Q: The target is a Tctex-1 family protein from Parabasalia: MSAPKFETDAVRSITDQSIQSTLNNQVYDHSAVNKWSSEILEMTLRTLCERFPAYKFVSQCLILQKAGGGLHVSSSCYWDSNSDGMVTVRWENESMHCIVSIYGLAVQ

The starting design is a 63-residue minibinder: MIKLKIGDVDKEFETLEEAMKFIMEYAIDYARKNKDEGLKIFKGELESDEPGYELSIEVIIPN

In silico complex, binder last:
């Protein structure tokens, strides 16, 4: 029996599809941000848990309005064990940034 | 200045990157300590001193 492998590219693709499904063609709207972030995370985590049952996933979603000042966010992958993994997906359109972080904890 | 309020945590950070790192480490630590727990939703708010930034965050830890 082999240890589970964190499928980084699959996690990234699933996350990106969830962001696009929710935010594509939207313009930043403060009253909608909580609904959007919840929808993105629920869609993403449902898919991840179905595809990768050997993992428990932790995620966060930030949606930020673009302003005249610059935004600098750097991210790095962090591995706490051989089987754990983390990805950060950054998405943007003309009015907003969306940053989703997914960490997978191997539970089996 | 970034102000974070999530769960019972109330903290300030100099940068958004520091806040994001803290949030993920908080949630990961919780998940490791509560491996048998099912879905856990942490909802929080980030507030920035700079005008034009509106931040919202939701952390979900499914089973």
């Amino acid at each position: 029996m082999s240890a589970p492998k964190f499928e980084t590219d699959a996690v990234r693709s699933i996350t990106d599809q969830s962001i696009q499904s929710t935010l594509n063609n939207q313009v930043y709207d403060h009253s909608a941000v909580n609904k959007w972030s919840s929808e993105i995370l629920e869609m993403t985590l449902r898919t991840l848990c179905e595809r990768f049952p050997a993992y428990k996933f932790v995620s966060q979603c930030l949606i930020l309005q673009k302003a005249g000042g610059g935004l600098h966010v750097s991210s790095s992958c962090y591995w706490d064990s051989n089987s754990d993994g983390m990805v950060t997906v950054r998405w943007e359109n003309e009015s907003m940034h969306c940053i989703v972080s997914i960490y997978g904890l191997a539970v089996q | 200045m970034i102000k974070l309020k999530i769960g019972d945590v109330d903290k300030e950070f100099e940068t958004l990157e520091e806040a994001m790192k803290f949030i993920m480490e908080y949630a990961i630590d919780y998940a490791r300590k509560n491996k048998d727990e099912g879905l856990k939703i942490f909802k929080g708010e980030l507030e920035s001193d700079e005008p034009g930034y509106e931040l919202s965050i939701e952390v979900i830890i499914p089973n």

Where do they meet?

A: The binder's fourth strand pairs with the target strand around S59, beside a target helix bearing S38, L41, E42 and L45. The binder's first helix lies across the target's sheet, over V58, Q60, L62 and Y103. All structures and outcomes here are computed predictions, not measurements. Each mutant is made from and compared with the reference, the best design so far.

Q: Should L55->A/E58->L be considered a gain-of-binding mutant?

A: Yes, it is predicted to gain binding and becomes the reference. In the fourth strand, A55 still touches target L64. E58 hydrogen-bonds to target S38 but sits near the like-charged target E42; leucine packs against target S37, S38 and L41 and pairs its backbone with target C61. Relieved repulsion may help, though neither mutation is isolated.

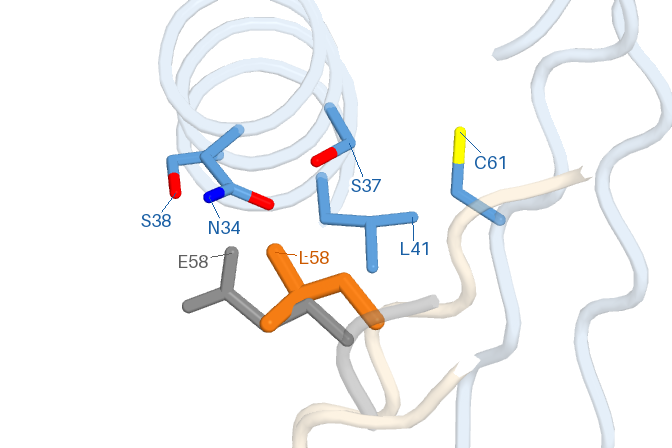
E58->L beside target S37, S38, L41 and C61, with the old side chain gray, the new orange and target residues blue. Only one of the repeated predictions is pictured each time, with dashes for its possible hydrogen bonds; the text counts only contacts that most of the models share.

Q: Does I61->K hold the target more tightly?

A: Seemingly not; its predicted grip loosens greatly. Further along that strand, I61 rests on target V58. Lysine instead lies against target K56, suggesting charge repulsion, and the backbone pairing with target C61 disappears.

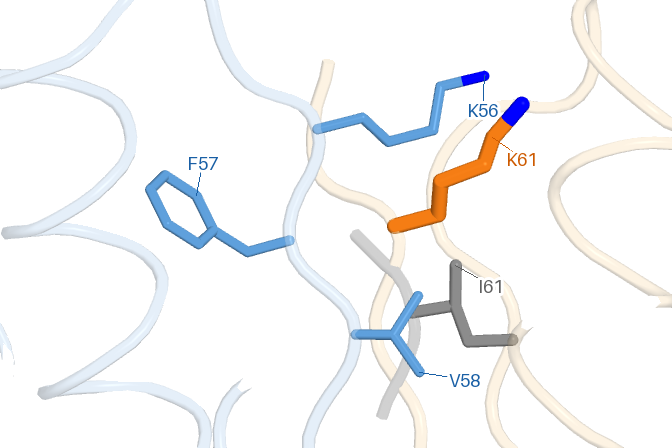
I61->K beside target K56, F57 and V58.

Q: True or false: L16->W would cost some binding.

A: False; predicted binding is retained, and the reference stays. This helix position trades target V73 for L64 and L71, apparently an even exchange.

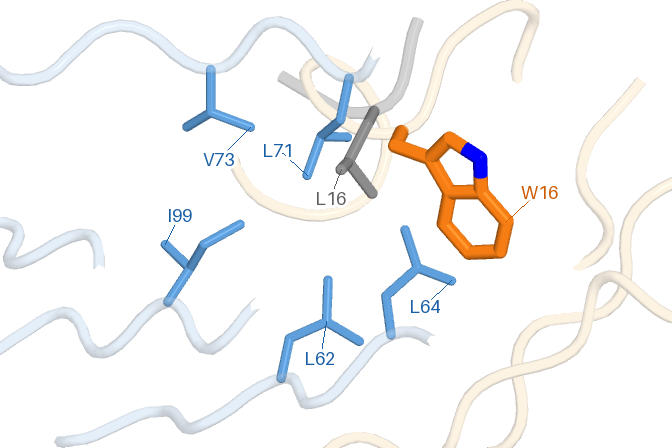
L16->W among target L64, L71 and V73.

Q: How does L58->Q/I61->L affect recognition of the target?

A: Predicted recognition suffers. Glutamine hydrogen-bonds to target N34 and S38 but gives up target S37, L41 and the C61 pairing. L61 still touches target V58. Lost nonpolar packing is a plausible cause, but either mutation could contribute.

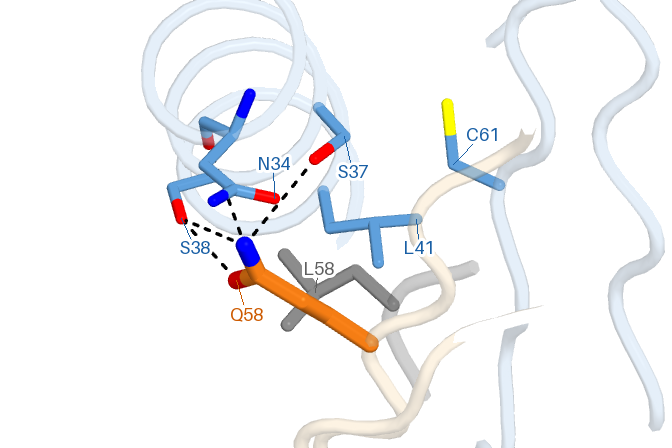
L58->Q beside target N34, S38 and L41.

Q: Would dropping L16->I/M24->A mean missing a better binder?

A: No, predicted binding declines. In the helix, M24 reaches target V58, Q60, M86, S101 and Y103, whereas alanine keeps only Y103. I16 also loses target V73. An underfilled interface seems likely, with the blame unresolved.

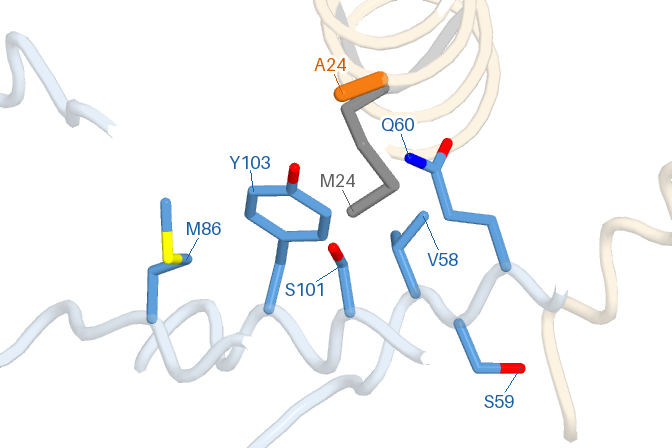
M24->A facing target V58, Q60, M86, S101 and Y103.

Q: Is I28->V/I61->K predicted to strengthen or weaken binding?

A: To weaken it greatly. Helix residue 28 keeps its contacts with target V58 and Y103, while K61 again meets target K56. Since I61->K alone causes a large loss, it probably accounts for this one.

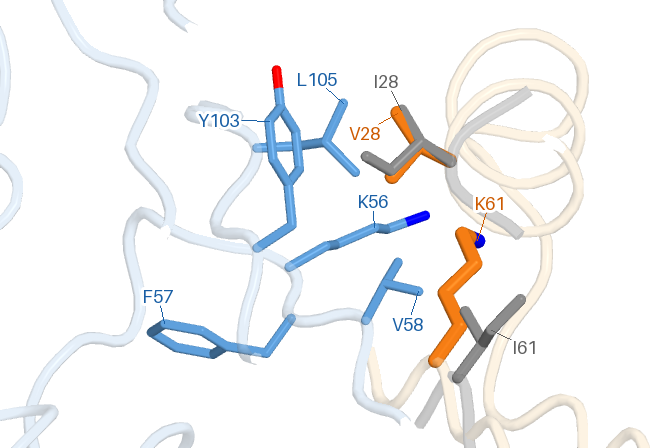
I28->V/I61->K near target K56, V58 and Y103.

Q: Does M24->H count as a gain-of-binding mutant?

A: No, it is predicted to lose binding. Histidine hydrogen-bonds to target Q60 and S101 but lacks methionine's contacts with target V58 and Y103. The polar bonds apparently cannot replace that flexible, nonpolar reach.

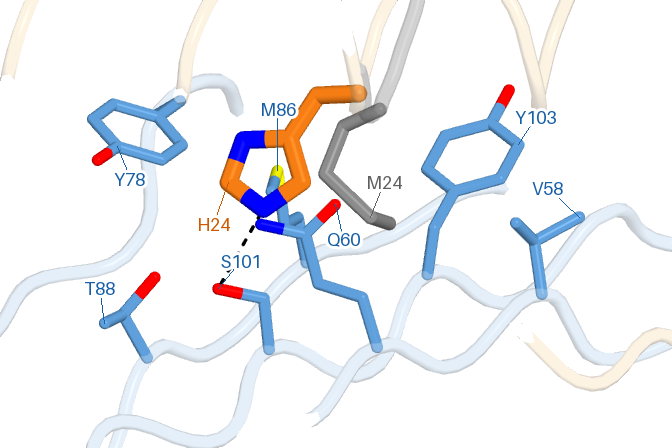
M24->H among target V58, Q60, S101 and Y103.

Q: Does L58->I hold on more tightly?

A: Seemingly not; its modelled grip stays similar, so leucine remains. Isoleucine preserves the same contacts and adds target N34, suggesting that either aliphatic shape fits.

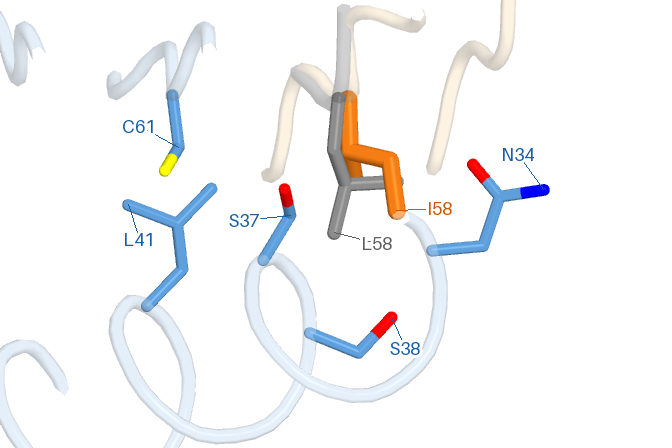
L58->I beside target N34, S37, S38 and L41.

Q: True or false: M20->Q/I60->F would cost some binding.

A: True, predicted binding is lost. In the helix, glutamine keeps target L62 but loses target V73 and I99. In the strand, phenylalanine adds target S38 and E42 to isoleucine's L41 and L45 contacts, while hydrogen bonds to target S59 and K56 go. This mutant cannot separate the two effects.

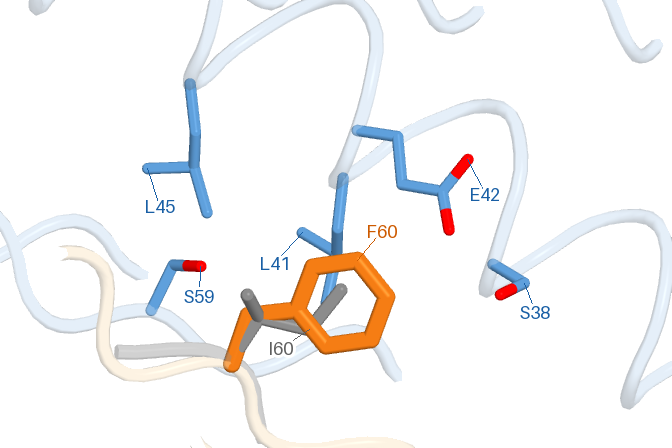
I60->F beside target S38, L41, E42 and L45.

Q: What does P51->F do to recognition?

A: Recognition suffers in the prediction. This loop proline only grazes target A67. Phenylalanine reaches target L71, but binder I60 and P62 lose hydrogen bonds to target S59 and K56. Perhaps proline's rigidity helps position the strand that follows.

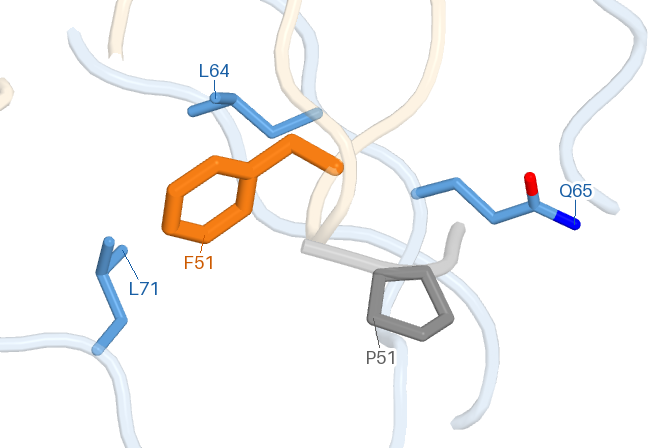
P51->F near target L64, Q65 and L71, with the old binder laid onto the new pose.

Q: If I leave L58->Y off the panel, do I miss a better binder?

A: No, computed binding declines. Tyrosine keeps the pairing with target C61 and reaches target N34, but loses target L41. The ring probably fits less well than leucine or isoleucine.

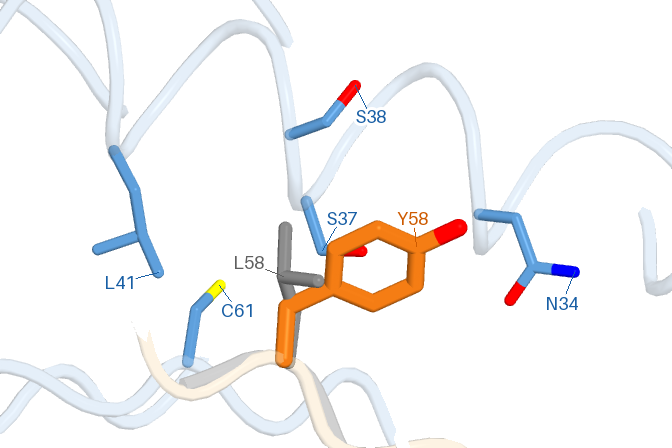
L58->Y beside target N34, S38, L41 and C61.

Q: Is I60->F alone predicted to strengthen or weaken binding?

A: To weaken it. The ring keeps target L41 and L45 and adds E42, yet hydrogen bonds to target S59 and K56 vanish again, although backbone pairing with S59 survives. Extra bulk may unsettle the strand's end.

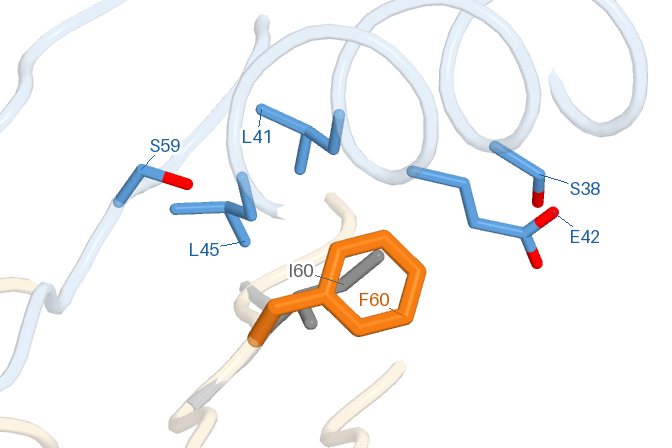
I60->F with target L41, E42, L45 and S59.

Q: Should G52->S/I61->M be considered a gain-of-binding mutant?

A: No, it is expected to lose binding. Loop position 52 hardly meets the target either way, and M61 retains target V58. Neighbouring binder residues lose hydrogen bonds to target S59 and K56, but which mutation is responsible is unclear.

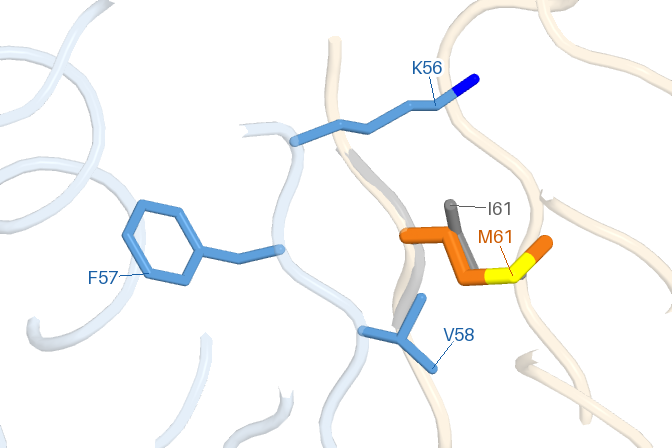
I61->M beside target K56, F57 and V58.

Q: Does M20->V/Y53->L grip the target more tightly?

A: Seemingly not; its predicted grip stays similar, and the reference stands. Valine gives up methionine's close packing with target L62, V73 and I99, while strand position 53 stays marginal. Binder L16 picks up target L62, possibly compensating.

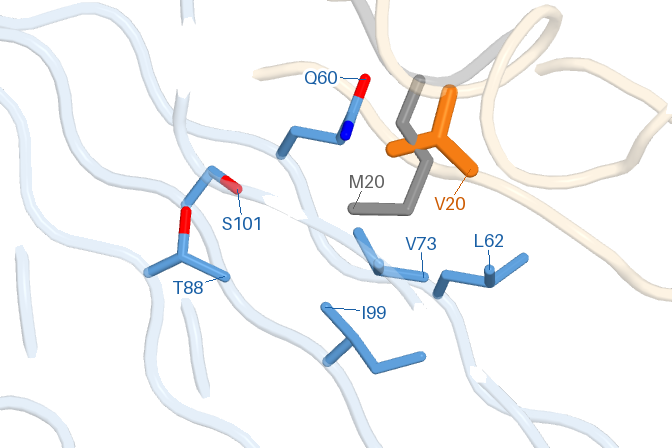
M20->V facing target L62, V73 and I99.

Q: True or false: E54->N would cost some binding.

A: False; it gains predicted binding and becomes the reference. Both residues merely brush target I63, L64 and Q65 from the fourth strand, and asparagine drops faint contacts with target Y28 and H30. The contacts do not explain the gain.

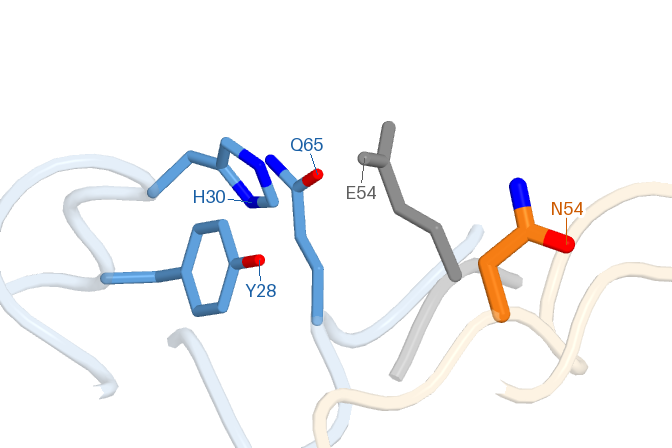
E54->N near target Y28, H30 and Q65.

Q: How does recognition respond to S56->E?

A: Predicted recognition improves, making this the reference. Serine touches target V33 and pairs with the backbone of target I63, whereas glutamate makes only glancing contacts. Elsewhere, binder Y53 gains target L64, and binder M20 and I57 gain target Q60, but other packing on both is lost. No clear cause emerges.

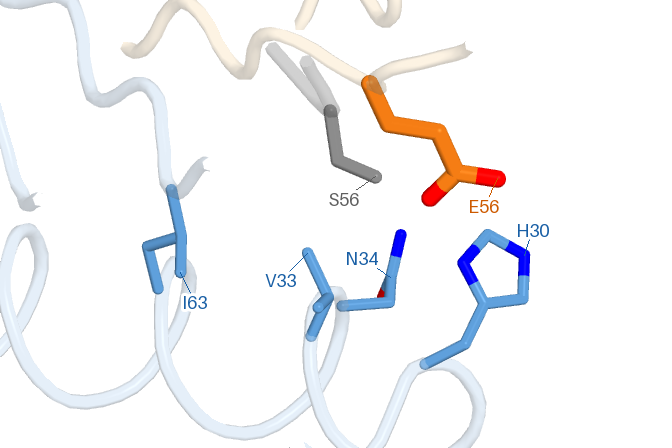
S56->E near target V33, N34 and I63.

Q: Would omitting I23->Y/A27->V mean missing a better binder?

A: No, predicted binding falls sharply. These helix positions go from skimming target Q60 and V58, respectively, to packing against them. Meanwhile the binder's strand loses hydrogen bonds to target S59 and K56 and contact with target F57. The bulkier helix face may displace it.

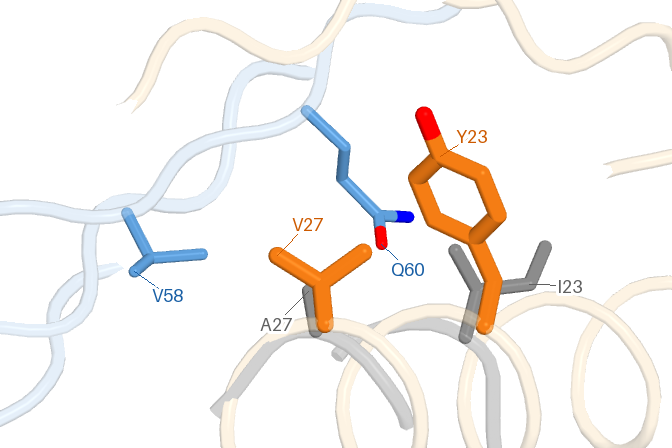
I23->Y/A27->V facing target V58 and Q60.

Q: Is L39->K/P62->M predicted to strengthen or weaken binding?

A: To strengthen it, and both mutations join the reference. In the third strand, L39 has no lasting target contact, whereas lysine forms a salt bridge with target E42. M62 keeps proline's contacts with target L45 and C49 and pairs with the backbone of target F57, plausibly through the amide hydrogen that proline lacks. Either mutation, or both, could supply the gain.

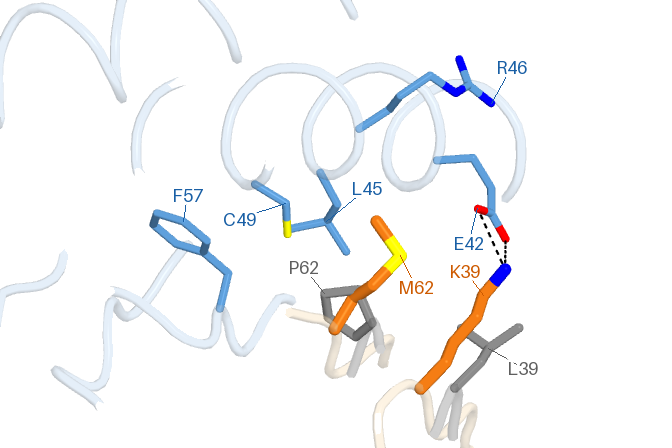
L39->K/P62->M beside target E42, L45, C49 and F57.

Q: Which design is best overall?

A: The one carrying L39->K/E54->N/L55->A/S56->E/E58->L/P62->M. It is predicted to bind far better than the start, with a confidently modelled interface.

Its sequence is: MIKLKIGDVDKEFETLEEAMKFIMEYAIDYARKNKDEGKKIFKGELESDEPGYNAEILVIIMN

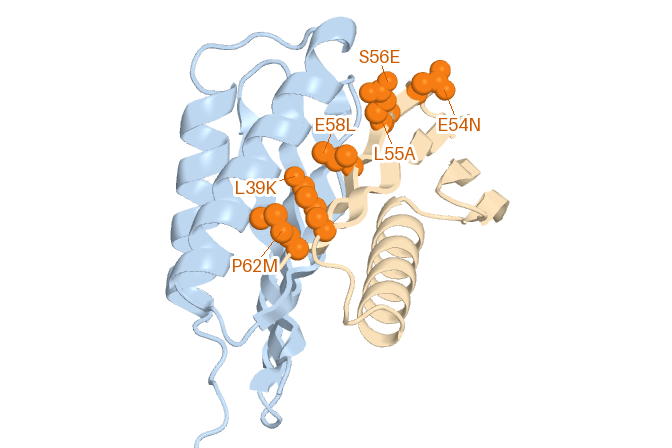
The final complex, with the target pale blue, the binder pale orange and side chains that differ from the start as orange spheres.

Q: What does this target want from a binder?

A: The predictions favor a strand whose backbone pairs with target F57, S59 and C61, carrying leucine or isoleucine at 58 and isoleucine at 60 and 61. They favor methionine at 62 together with lysine at 39, opposite target E42. Binder N54 and E56 also help, for unclear reasons.

On the binder's helix, the favored design spreads a long nonpolar M24 across the sheet, with I28 on target V58 and Y103 and R32 bridging to target D84, though R32 is never varied. Positions 16 and 20 tolerate some change.

The predictions argue against lysine at 61 beside target K56, aromatic rings at 58 or 60, histidine at 24 and phenylalanine replacing P51. Paired mutations also caution against shrinking 24 or enlarging 23 and 27 together. Added side-chain contacts tend not to pay when the strand's end loses its hydrogen bonds.